Client: The target is Helix-turn-helix DNA binding domain protein, and I want to know what a small binder needs in order to hold it. The target's sequence is: MTTYEPMTVTRVRDEHGSHIAPPLDPEWSEMDKLRWQAGVVIADAGVPLRITLDDTARLTRNGVDVPVYGLRLGGWHSARGFHDTWDYLNGVRDGAVEALATVLRIAPRLEESQP
The binder's starting sequence, our first reference, is: SEILTEIILKFVKYAIKNVEEGNPSKAIGYLMAIRDLFPDFSDKEIEEALDAAIKIIEEEIKKDGKKKNKIYYGAGGKLSIFKSLYLSFKKKNQ

Structure prediction before any mutation:
């Protein structure tokens, strides 16, 4: 089983707004697009998420092979099609962002209770 | 430690309030992040604190009667969904 790491990406903010560098390339394979999206998720999460991807298996549906991508998230493993994996990555980012925001919201109160 | 359990208890209460019951990837992202938000503690220590916090929340719900039981344990209840995802997450870590 071959595993793939997220791409290294940067969110650039300037007078025209915000964009990702390098930008998504529509000519990339589905795996490279997922590696890019995982990179965006890591860049946006604000915590060091450990994400790896793999080619798990293919499913034949109505005579058509549908790729299945493995998504490893800490100790968790998920296997889904391209669009579901993309949406799963976005959910992971949103959960991580919410977790960080939760800790930041309560941390000053915890520090105040210590001498 | 009791200090860790107290911190984690507040964290879980906020998480249950804010984690959407219909978005399991969000709950998994939350659980992934929690391991990195307490760097001085091992994964085992974090899990033990989460288990203890969940028990404390369950005891508080029992004391408050049917209204809170419905919110947390009813169909689509916030604690029930969080616990289901957490148990699934723990199982995968073994």
């Amino acid at each position: 089983m071959t595993t793939y790491e997220p791409m290294t990406v940067t969110r650039v903010r300037d007078e025209h707004g915000s964009h990702i560098a390098p930008p998504l390339d529509p000519e990339w394979s589905e795996m490279d697009k997922l590696r890019w999206q995982a990179g965006v998720v890591i860049a946006d999460a604000g915590v060091p998420l450990r994400i790896t991807l793999d080619d798990t298996a293919r499913l034949t549906r109505n005579g058509v092979d549908v790729p299945v991508y493995g998504l490893r998230l800490g100790g968790w493993h998920s296997a889904r099609g391209f669009h579901d994996t993309w949406d799963y990555l976005n959910g992971v980012r949103d959960g991580a962002v919410e977790a960080l925001a939760t800790v930041l919201r309560i941390a000053p109160r915890l520090e105040e209770s210590q001498p | 430690s009791e200090i860790l359990t107290e911190i984690i208890l507040k964290f879980v209460k906020y998480a249950i309030k804010n984690v959407e019951e219909g978005n399991p990837s969000k709950a998994i992202g939350y659980l992934m992040a929690i391991r990195d938000l307490f760097p001085d503690f091992s994964d085992k220590e974090i899990e033990e604190a989460l288990d203890a916090a969940i028990k404390i929340i369950e005891e508080e719900i029992k004391k408050d009667g049917k209204k809170k039981n419905k919110i947390y344990y009813g169909a689509g209840g916030k604690l029930s969904i969080f616990k289901s995802l957490y148990l699934s997450f723990k199982k995968k870590n073994q």

Consultant: One caution applies throughout: the structures and the verdicts both come from a structure prediction model, and no assay has tested any of them.

Client: The first step is S25A/K26R/Y30F/A33R, all on the binder's helix 2. Does it improve binding, or is it a liability?

Consultant: In the reference, S25 touches the target's Y88 and G91. K26 lies against D94 and G95 and forms a salt bridge with E98. Y30 covers G95, E98 and A99, and A33 sits on A96. The set is a liability, with predicted binding much worse, so the reference stays. The model finds no settled placement for the new side chains. One plausible problem is the long, charged R33 where a small alanine sat, but four changes moved together.

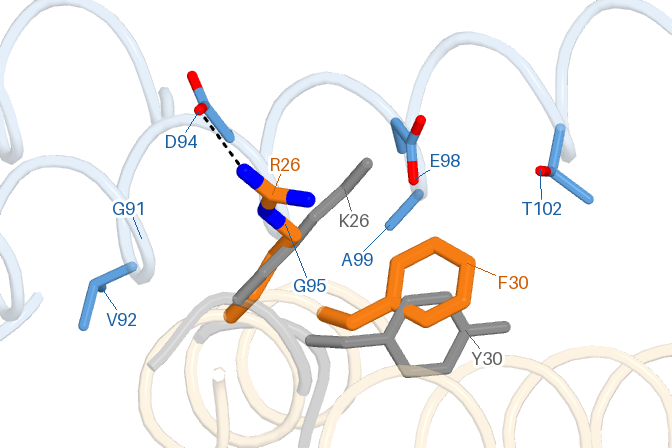
Close-up of K26R and Y30F, with the old side chains in gray, the new ones in orange and target residues including D94, G95, E98 and A99 in blue. In every panel, a dashed line is a polar contact in that particular model; a bond that most other predictions lack is treated as absent in the text.

Client: Next is F89A/K92S on helix 4. Classify it as affinity-enhancing, affinity-reducing or neutral.

Consultant: F89 only grazes the target's L73 and W76, while K92 rests on G75. The prediction is affinity-reducing, by a plain margin, and neither change is kept. No reliable contacts can be read for A89 or S92. Both are shorter than what they replace, so lost contact surface is a reasonable guess.

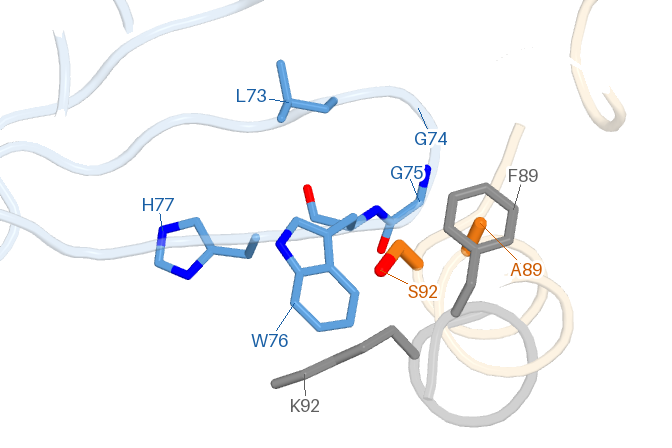
Close-up of F89A and K92S, the variant laid onto the earlier design's pose, near target residues L73, G74, G75 and W76.

Client: Y14L/V19Y/K26R/I28K: keep or toss, binding-wise?

Consultant: Y14, on helix 1, touches the target's T102. V19 is in a loop and has no steady contact. K26 has the D94, G95 and E98 contacts already described, and I28, on helix 2, sits among L73, W76 and Y88. Toss; binding is predicted to worsen sharply. The pose is again unresolved. I28K probably hurts, since it puts a charge among largely hydrophobic neighbors, though the step can't prove it.

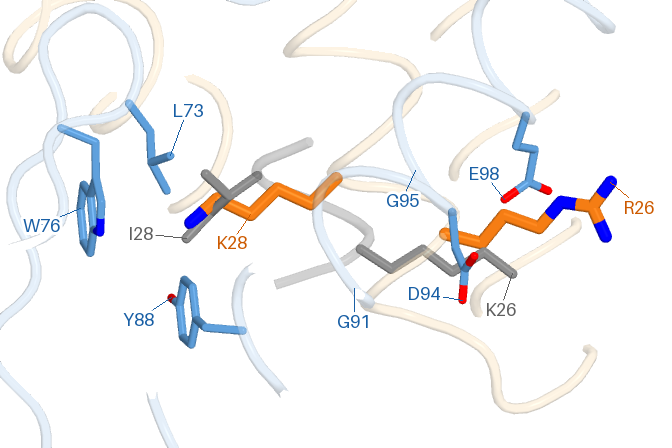
Close-up of K26R and I28K, the variant laid onto the earlier design's pose, near target residues L73, W76, Y88, D94 and E98.

Client: Does F11Y/K26D/R35H/F89Y improve binding, or is it a liability?

Consultant: F11, on helix 1, covers the target's A99, T102 and V103. K26 faces D94, G95 and E98, R35 on helix 2 has no steady contact, and F89 just brushes L73 and W76. It's a liability, and the predicted loss is large. The model can't place the new side chains with confidence. K26D is the likeliest culprit: it turns a positive charge negative beside the acidic D94 and E98.

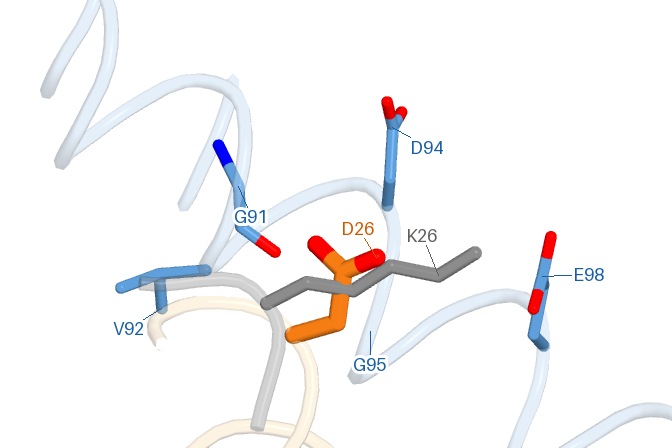
Close-up of K26D near target residues G91, D94, G95 and E98.

Client: Now S25R/K26S, neighbors on helix 2. Enhancing, reducing or neutral?

Consultant: S25 touches the target's Y88 and G91, and K26 supplies the salt bridge to E98 as well as contact with D94 and G95. The pair is predicted to be strongly affinity-reducing, and the reference is unchanged. No dependable new contacts emerge. Serine at 26 carries no charge to pair with E98, which may matter, but R25 arrives in the same step.

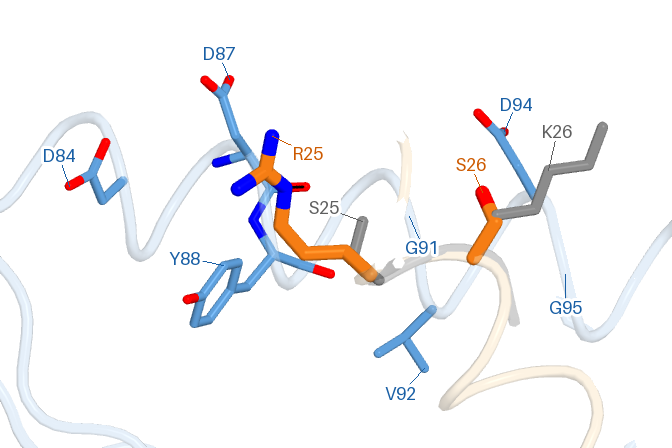
Close-up of S25R and K26S near target residues D87, Y88, G91, D94 and G95.

Client: V19I/A33R: keep or toss?

Consultant: V19 touches nothing steadily, and A33 sits on the target's A96. Toss; predicted binding falls a long way. The model offers no trustworthy interface for either new residue. Suspicion falls on R33, which is large and charged where alanine was small and neutral. V19I isn't cleared, though, because it was never tried alone.

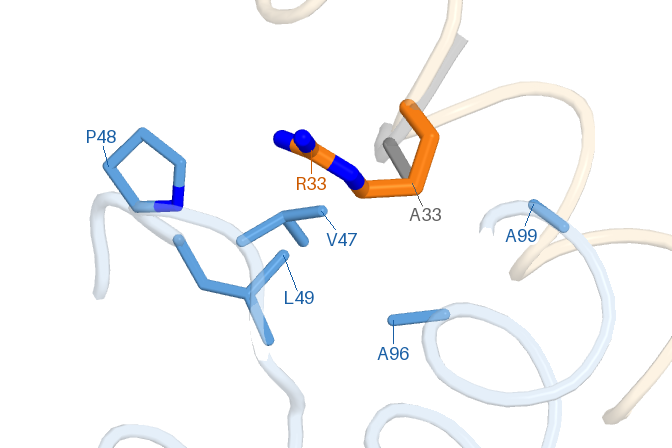
Close-up of A33R, the variant laid onto the earlier design's pose, near target residues V47, P48, L49, A96 and A99.

Client: What about V19H/A33W? Improvement or liability?

Consultant: The old contacts are the same: none that is steady for V19, and the target's A96 for A33. It's a liability, again with a large predicted drop, so alanine remains at 33. The new side chains have no well-defined position. Tryptophan is uncharged, so charge can't be the complaint about it; its size may be. The loop change is still mixed in.

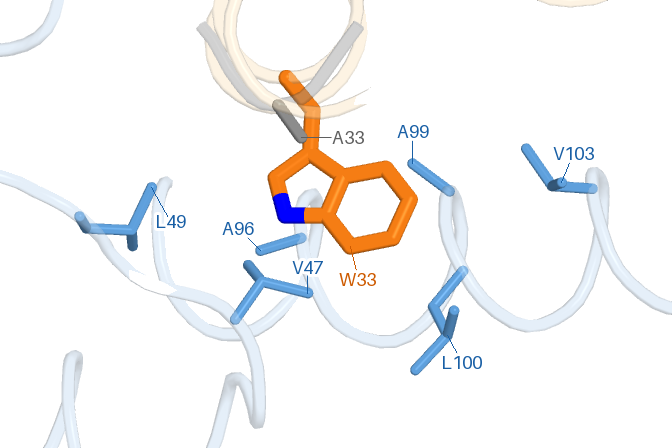
Close-up of A33W near target residues V47, L49, A96, A99 and L100.

Client: Classify Y30M/M32L/F89I/K92A.

Consultant: Y30 covers the target's G95, E98 and A99. M32, also on helix 2, touches L73. On helix 4, F89 skims L73 and W76, and K92 rests on G75. The prediction is neutral, so the reference is retained and none of these changes is carried forward. This time the pose is readable. M30 keeps only G95, L32 shifts to L49, I89 has no steady contact and A92 moves to G74. Elsewhere, I7 gains A107 and K10 gains I106. Small losses and gains may simply offset each other.

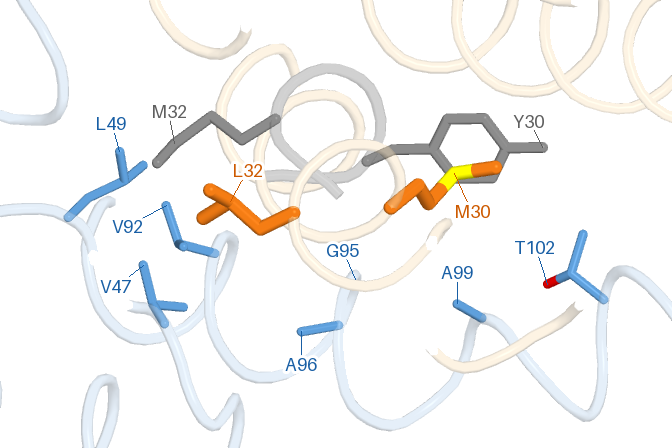
Close-up of Y30M and M32L near target residues L49, G95, A96, A99 and T102.

Client: Y30L/A33S, both on helix 2: keep or toss?

Consultant: Y30 spans the target's G95, E98 and A99, and A33 sits on A96. Toss; binding is predicted to worsen, though less than in the severest cases. There is no settled pose to explain it. Leucine is hydrophobic and serine is small, so neither is an obvious offender, and the step doesn't say which one costs more.

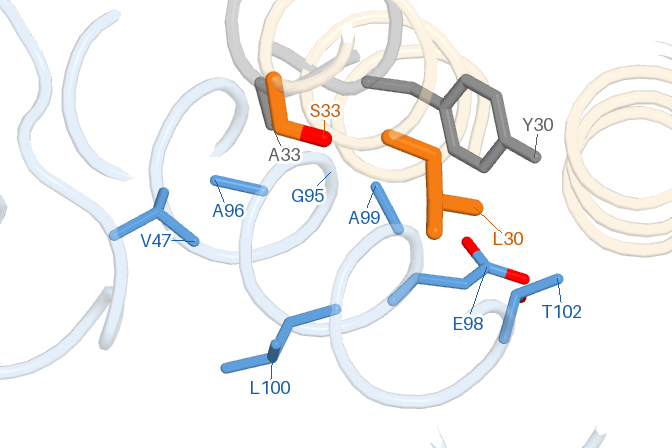
Close-up of Y30L and A33S, the variant laid onto the earlier design's pose, near target residues G95, A96, E98, A99 and T102.

Client: S25P/A33L. Does that help, or is it a liability?

Consultant: S25 meets the target's Y88 and G91, while A33 meets A96. It's a liability, with a large predicted loss. The model leaves both new side chains without a clear placement. Leucine suits a hydrophobic surface but is bulkier than alanine, so it may crowd the site. Proline is a second suspect, because it restricts the backbone.

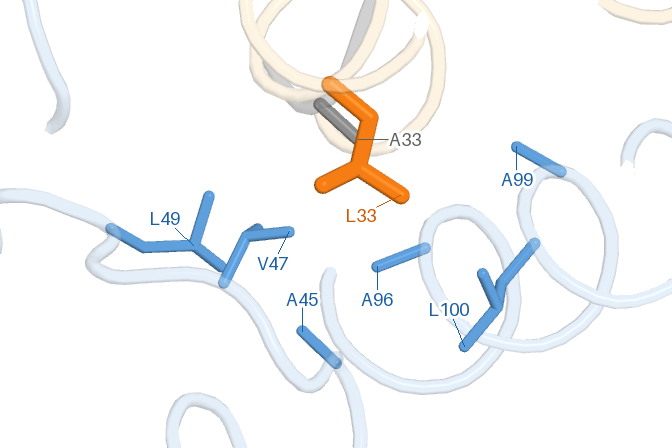
Close-up of A33L near target residues V47, L49, A96, A99 and L100.

Client: Next, K10N/P24E/Y30M/D36G, still on the starting design. How would you classify it?

Consultant: K10, on helix 1, and P24, on helix 2, have no steady contacts. Y30 covers the target's G95, E98 and A99, and D36 touches P48. The prediction is affinity-enhancing, by a plain margin, so all four changes enter the reference. N10 now meets I106, E24 forms a salt bridge with R80, and M30 holds G95 and A99. G36 scarcely reaches P48. Y14 also gains a hydrogen bond to R105, and K26 touches E98. The opposite charges of E24 and R80 probably help, but the gain belongs to the set.

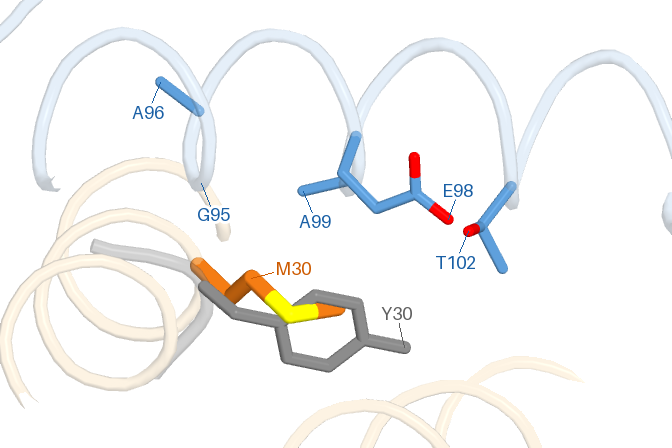
Close-up of Y30M near target residues G95, A96, E98, A99 and T102.

Client: On that new reference, I7V/S25P/M32L/S88E: keep or toss?

Consultant: I7, on helix 1, touches the target's A107 and L110. S25 touches Y88 and G91, and M32 spans L49, R50 and L73. S88, on helix 4, hydrogen-bonds to the backbone of G75 and touches W76. Toss; predicted binding worsens plainly. V7 meets I106 and L110, and P25 keeps both of serine's contacts. L32 retains only L73, E88 retains only W76, and I28 loses L73. The thinner contact around L49, L73 and G75 is a likely cause, though not a separable one.

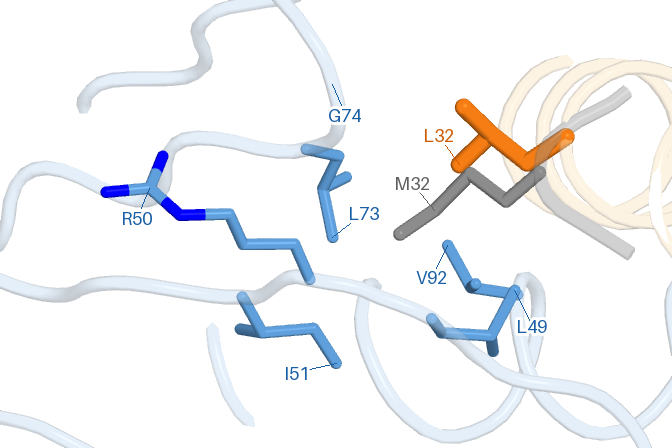
Close-up of M32L near target residues L49, R50, I51, L73 and G74.

Client: F11I/F89I trades two phenylalanines for isoleucines. Improvement or liability?

Consultant: In the current reference, F11 touches the target's A99 and F89 touches G74. It improves binding, and the predicted gain is large, so both changes are carried forward. I11 now meets T102, while I89 only skims L73 and G75. I7 trades L110 for V103, and Y14 loses its hydrogen bond to R105. These contacts don't account for so large a gain. The smaller side chains may simply fit better.

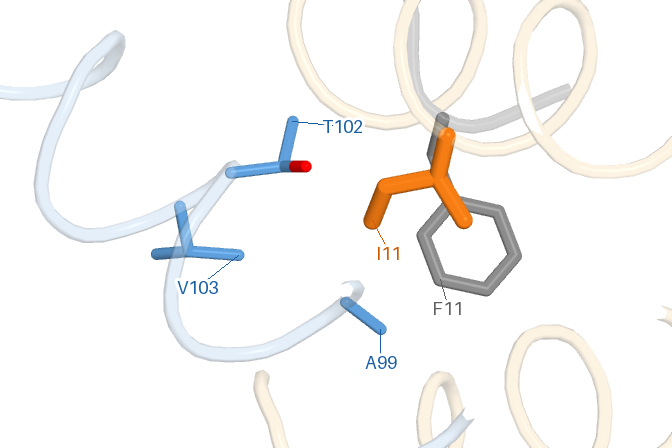
Close-up of F11I near target residues A99, T102 and V103.

Client: Classify I7T/E24Q/K26R/L85T.

Consultant: I7 touches the target's V103 and A107, and E24 lies loosely near W76, R80 and Y88. K26 contacts D94, G95 and E98. L85, on helix 4, sits on W76. The set is predicted to be strongly affinity-reducing, and the reference holds. The whole pose changes: T7 meets A99, while Q24 and T85 have no steady contact. R26 forms a salt bridge with D94 and touches N90, but it also lies near the like-charged R93. Replacing hydrophobic I7 and L85 with shorter, more polar threonines is a plausible part of the cost.

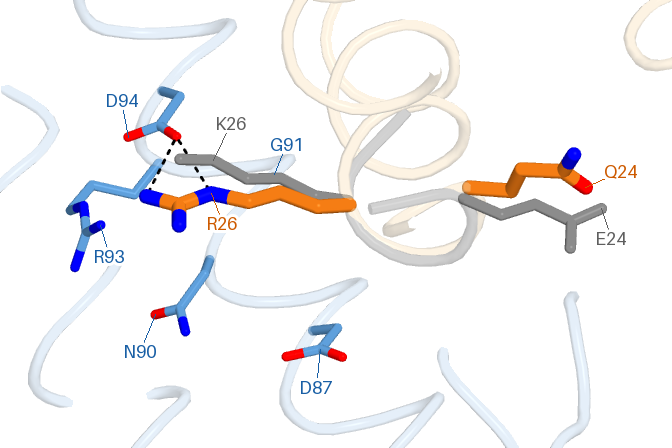
Close-up of K26R and E24Q, the old binder laid onto the new pose, near target residues D87, N90, G91, R93 and D94.

Client: G22M/S25P/A33V: keep or toss?

Consultant: G22 is in a loop with no steady contact. S25 touches the target's Y88 and G91, and A33 touches A96. Keep; binding is predicted to improve plainly, and all three changes join the reference. M22 still touches nothing steadily, and P25 keeps serine's contacts. V33 reaches V47, A96, A99 and L100. N10 gains a hydrogen bond to R109, and Y14 gains one to E98. I7 returns to L110, giving up V103 and A107, and K26 loses G95. Valine's modest extra hydrophobic bulk probably helps, but it wasn't tested alone.

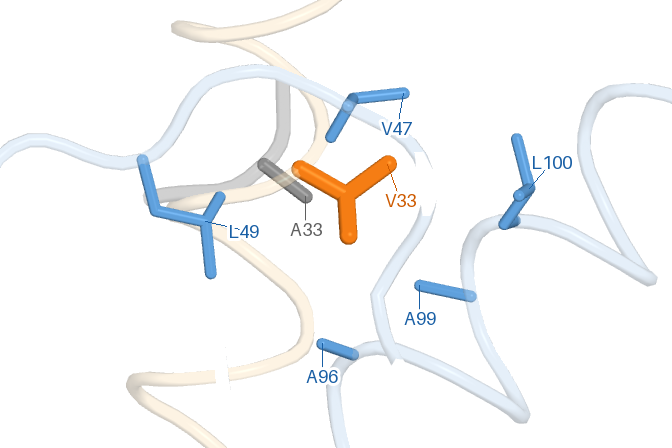
Close-up of A33V near target residues V47, L49, A96, A99 and L100.

Client: E6K/I7Y/Y14F/E24K. Does it improve binding, or is it a liability?

Consultant: E6, on helix 1, forms a salt bridge with the target's R109 and touches L110, where I7 also sits. Y14 hydrogen-bonds to E98 and lies against it, and E24 hydrogen-bonds to Y88. It's a liability, with a large predicted loss. K6 and E24's replacement, K24, keep only faint contact, with L110 and Y88. F14 moves to T102. Y7 actually gains neighbors, touching V103, I106, A107 and L110, and K26 and M30 pick up E98. N10's bond to R109 disappears. E6K likely hurts by giving residue 6 the same charge as R109.

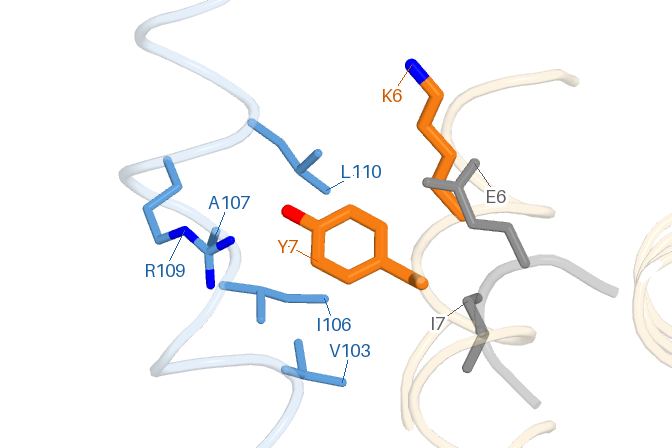
Close-up of E6K and I7Y near target residues V103, I106, A107, R109 and L110.

Client: And I7M/R35Y/L37M? Enhancing, reducing or neutral?

Consultant: I7 touches the target's L110, R35 grazes G74, and L37, on helix 2, spans V47, L100 and V103. The prediction is strongly affinity-reducing, and nothing is carried over. M7 stays on L110, Y35 has no steady contact, and M37 keeps only V103. The hydrogen bonds from N10 to R109 and from Y14 to E98 are gone, although E24 gains one to W76. The reduced hydrophobic contact at 37 may contribute.

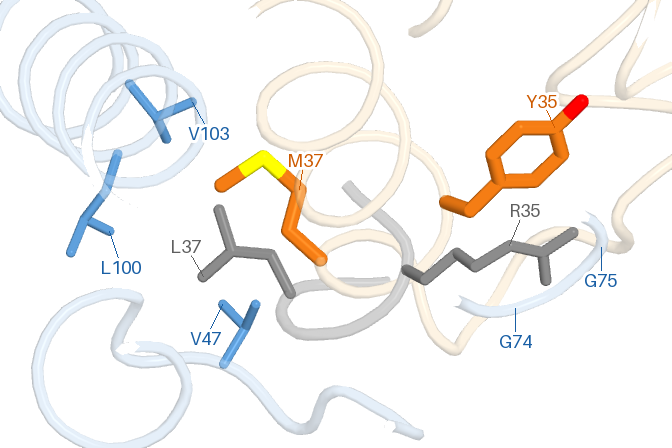
Close-up of R35Y and L37M near target residues V47, G74, G75, L100 and V103.

Client: I7L/I11Y/Y14H, all on helix 1: keep or toss?

Consultant: I7 touches the target's L110, I11 touches A99 and T102, and Y14 hydrogen-bonds to E98 while lying against it. Toss; predicted binding worsens sharply. L7 meets I106 and L110, Y11 keeps both of isoleucine's contacts, and H14 keeps the hydrogen bond but not the broader contact. N10 loses I106, V33 loses V47 and L37 loses L100. The edited positions hold most of their contacts, so they don't explain the size of the drop.

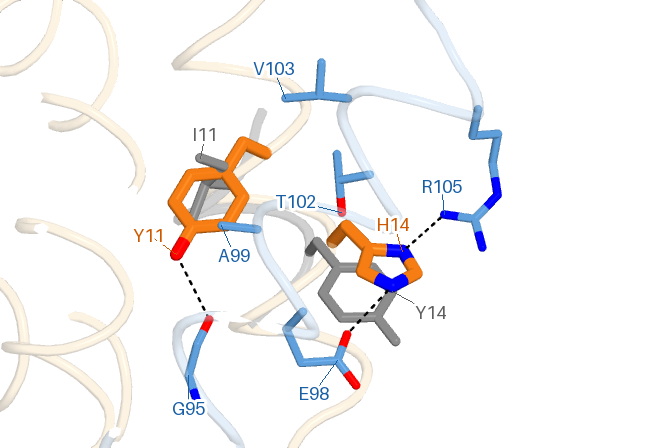
Close-up of I11Y and Y14H near target residues G95, E98, A99, T102 and R105.

Client: So which design finishes best, and what does this target want?

Consultant: The best is the reference that took in G22M/S25P/A33V, on top of K10N/P24E/Y30M/D36G and F11I/F89I. It is predicted to bind far better than the start. Its sequence is: SEILTEIILNIVKYAIKNVEEMNEPKAIGMLMVIRGLFPDFSDKEIEEALDAAIKIIEEEIKKDGKKKNKIYYGAGGKLSIFKSLYLSIKKKNQ

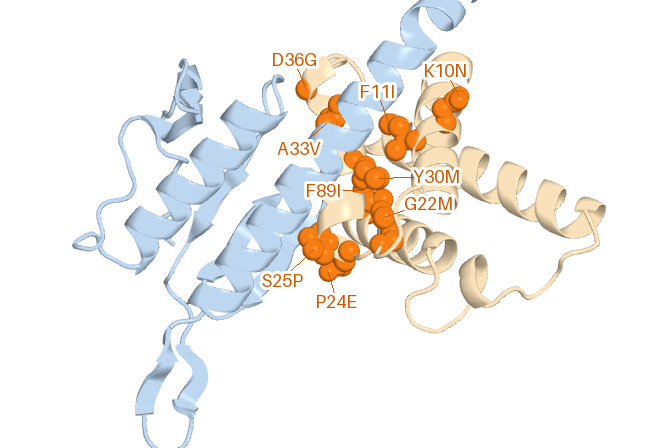
The whole final complex, with the target in pale blue, the binder in pale orange and the side chains that differ from the start as orange spheres.

Consultant: The predictions favor a hydrophobic core built from helices 1 and 2. Isoleucine looks best at 7, where V, T, Y, M and L all appear in losing sets, and at 11, where tyrosine appears in two. I28 sits among L73, W76 and Y88, a poor place for a charge. Position 33 favors valine: R, W, L and S all came in losing sets, so avoid charge and excess bulk there. Keep leucine at 37 and, on helix 4, at 85. Methionine at 30 is in one neutral and one improved set, while F and L are in losing ones. At 32, methionine is the safer choice, since leucine was neutral once and unfavorable once.

Around that core, match charge. Lysine at 26 suits the acidic side near D94; R, S and D all came in losing sets. Glutamate at 6 pairs with R109, and glutamate at 24 reaches Y88. Y14 is worth keeping for E98, as L, F and H never came in a winning set.

Some lessons stay open. I89 is in a neutral set and a greatly improved one, but its contacts are modest. P25 is in one winning set and two losing ones, so its own effect is unknown. Changes at V19 came only in losing sets, yet it has no steady contact in the reference, so its role is unclear. Nearly every verdict belongs to a combination, and single changes at 7, 26 and 33 would be the most informative next test.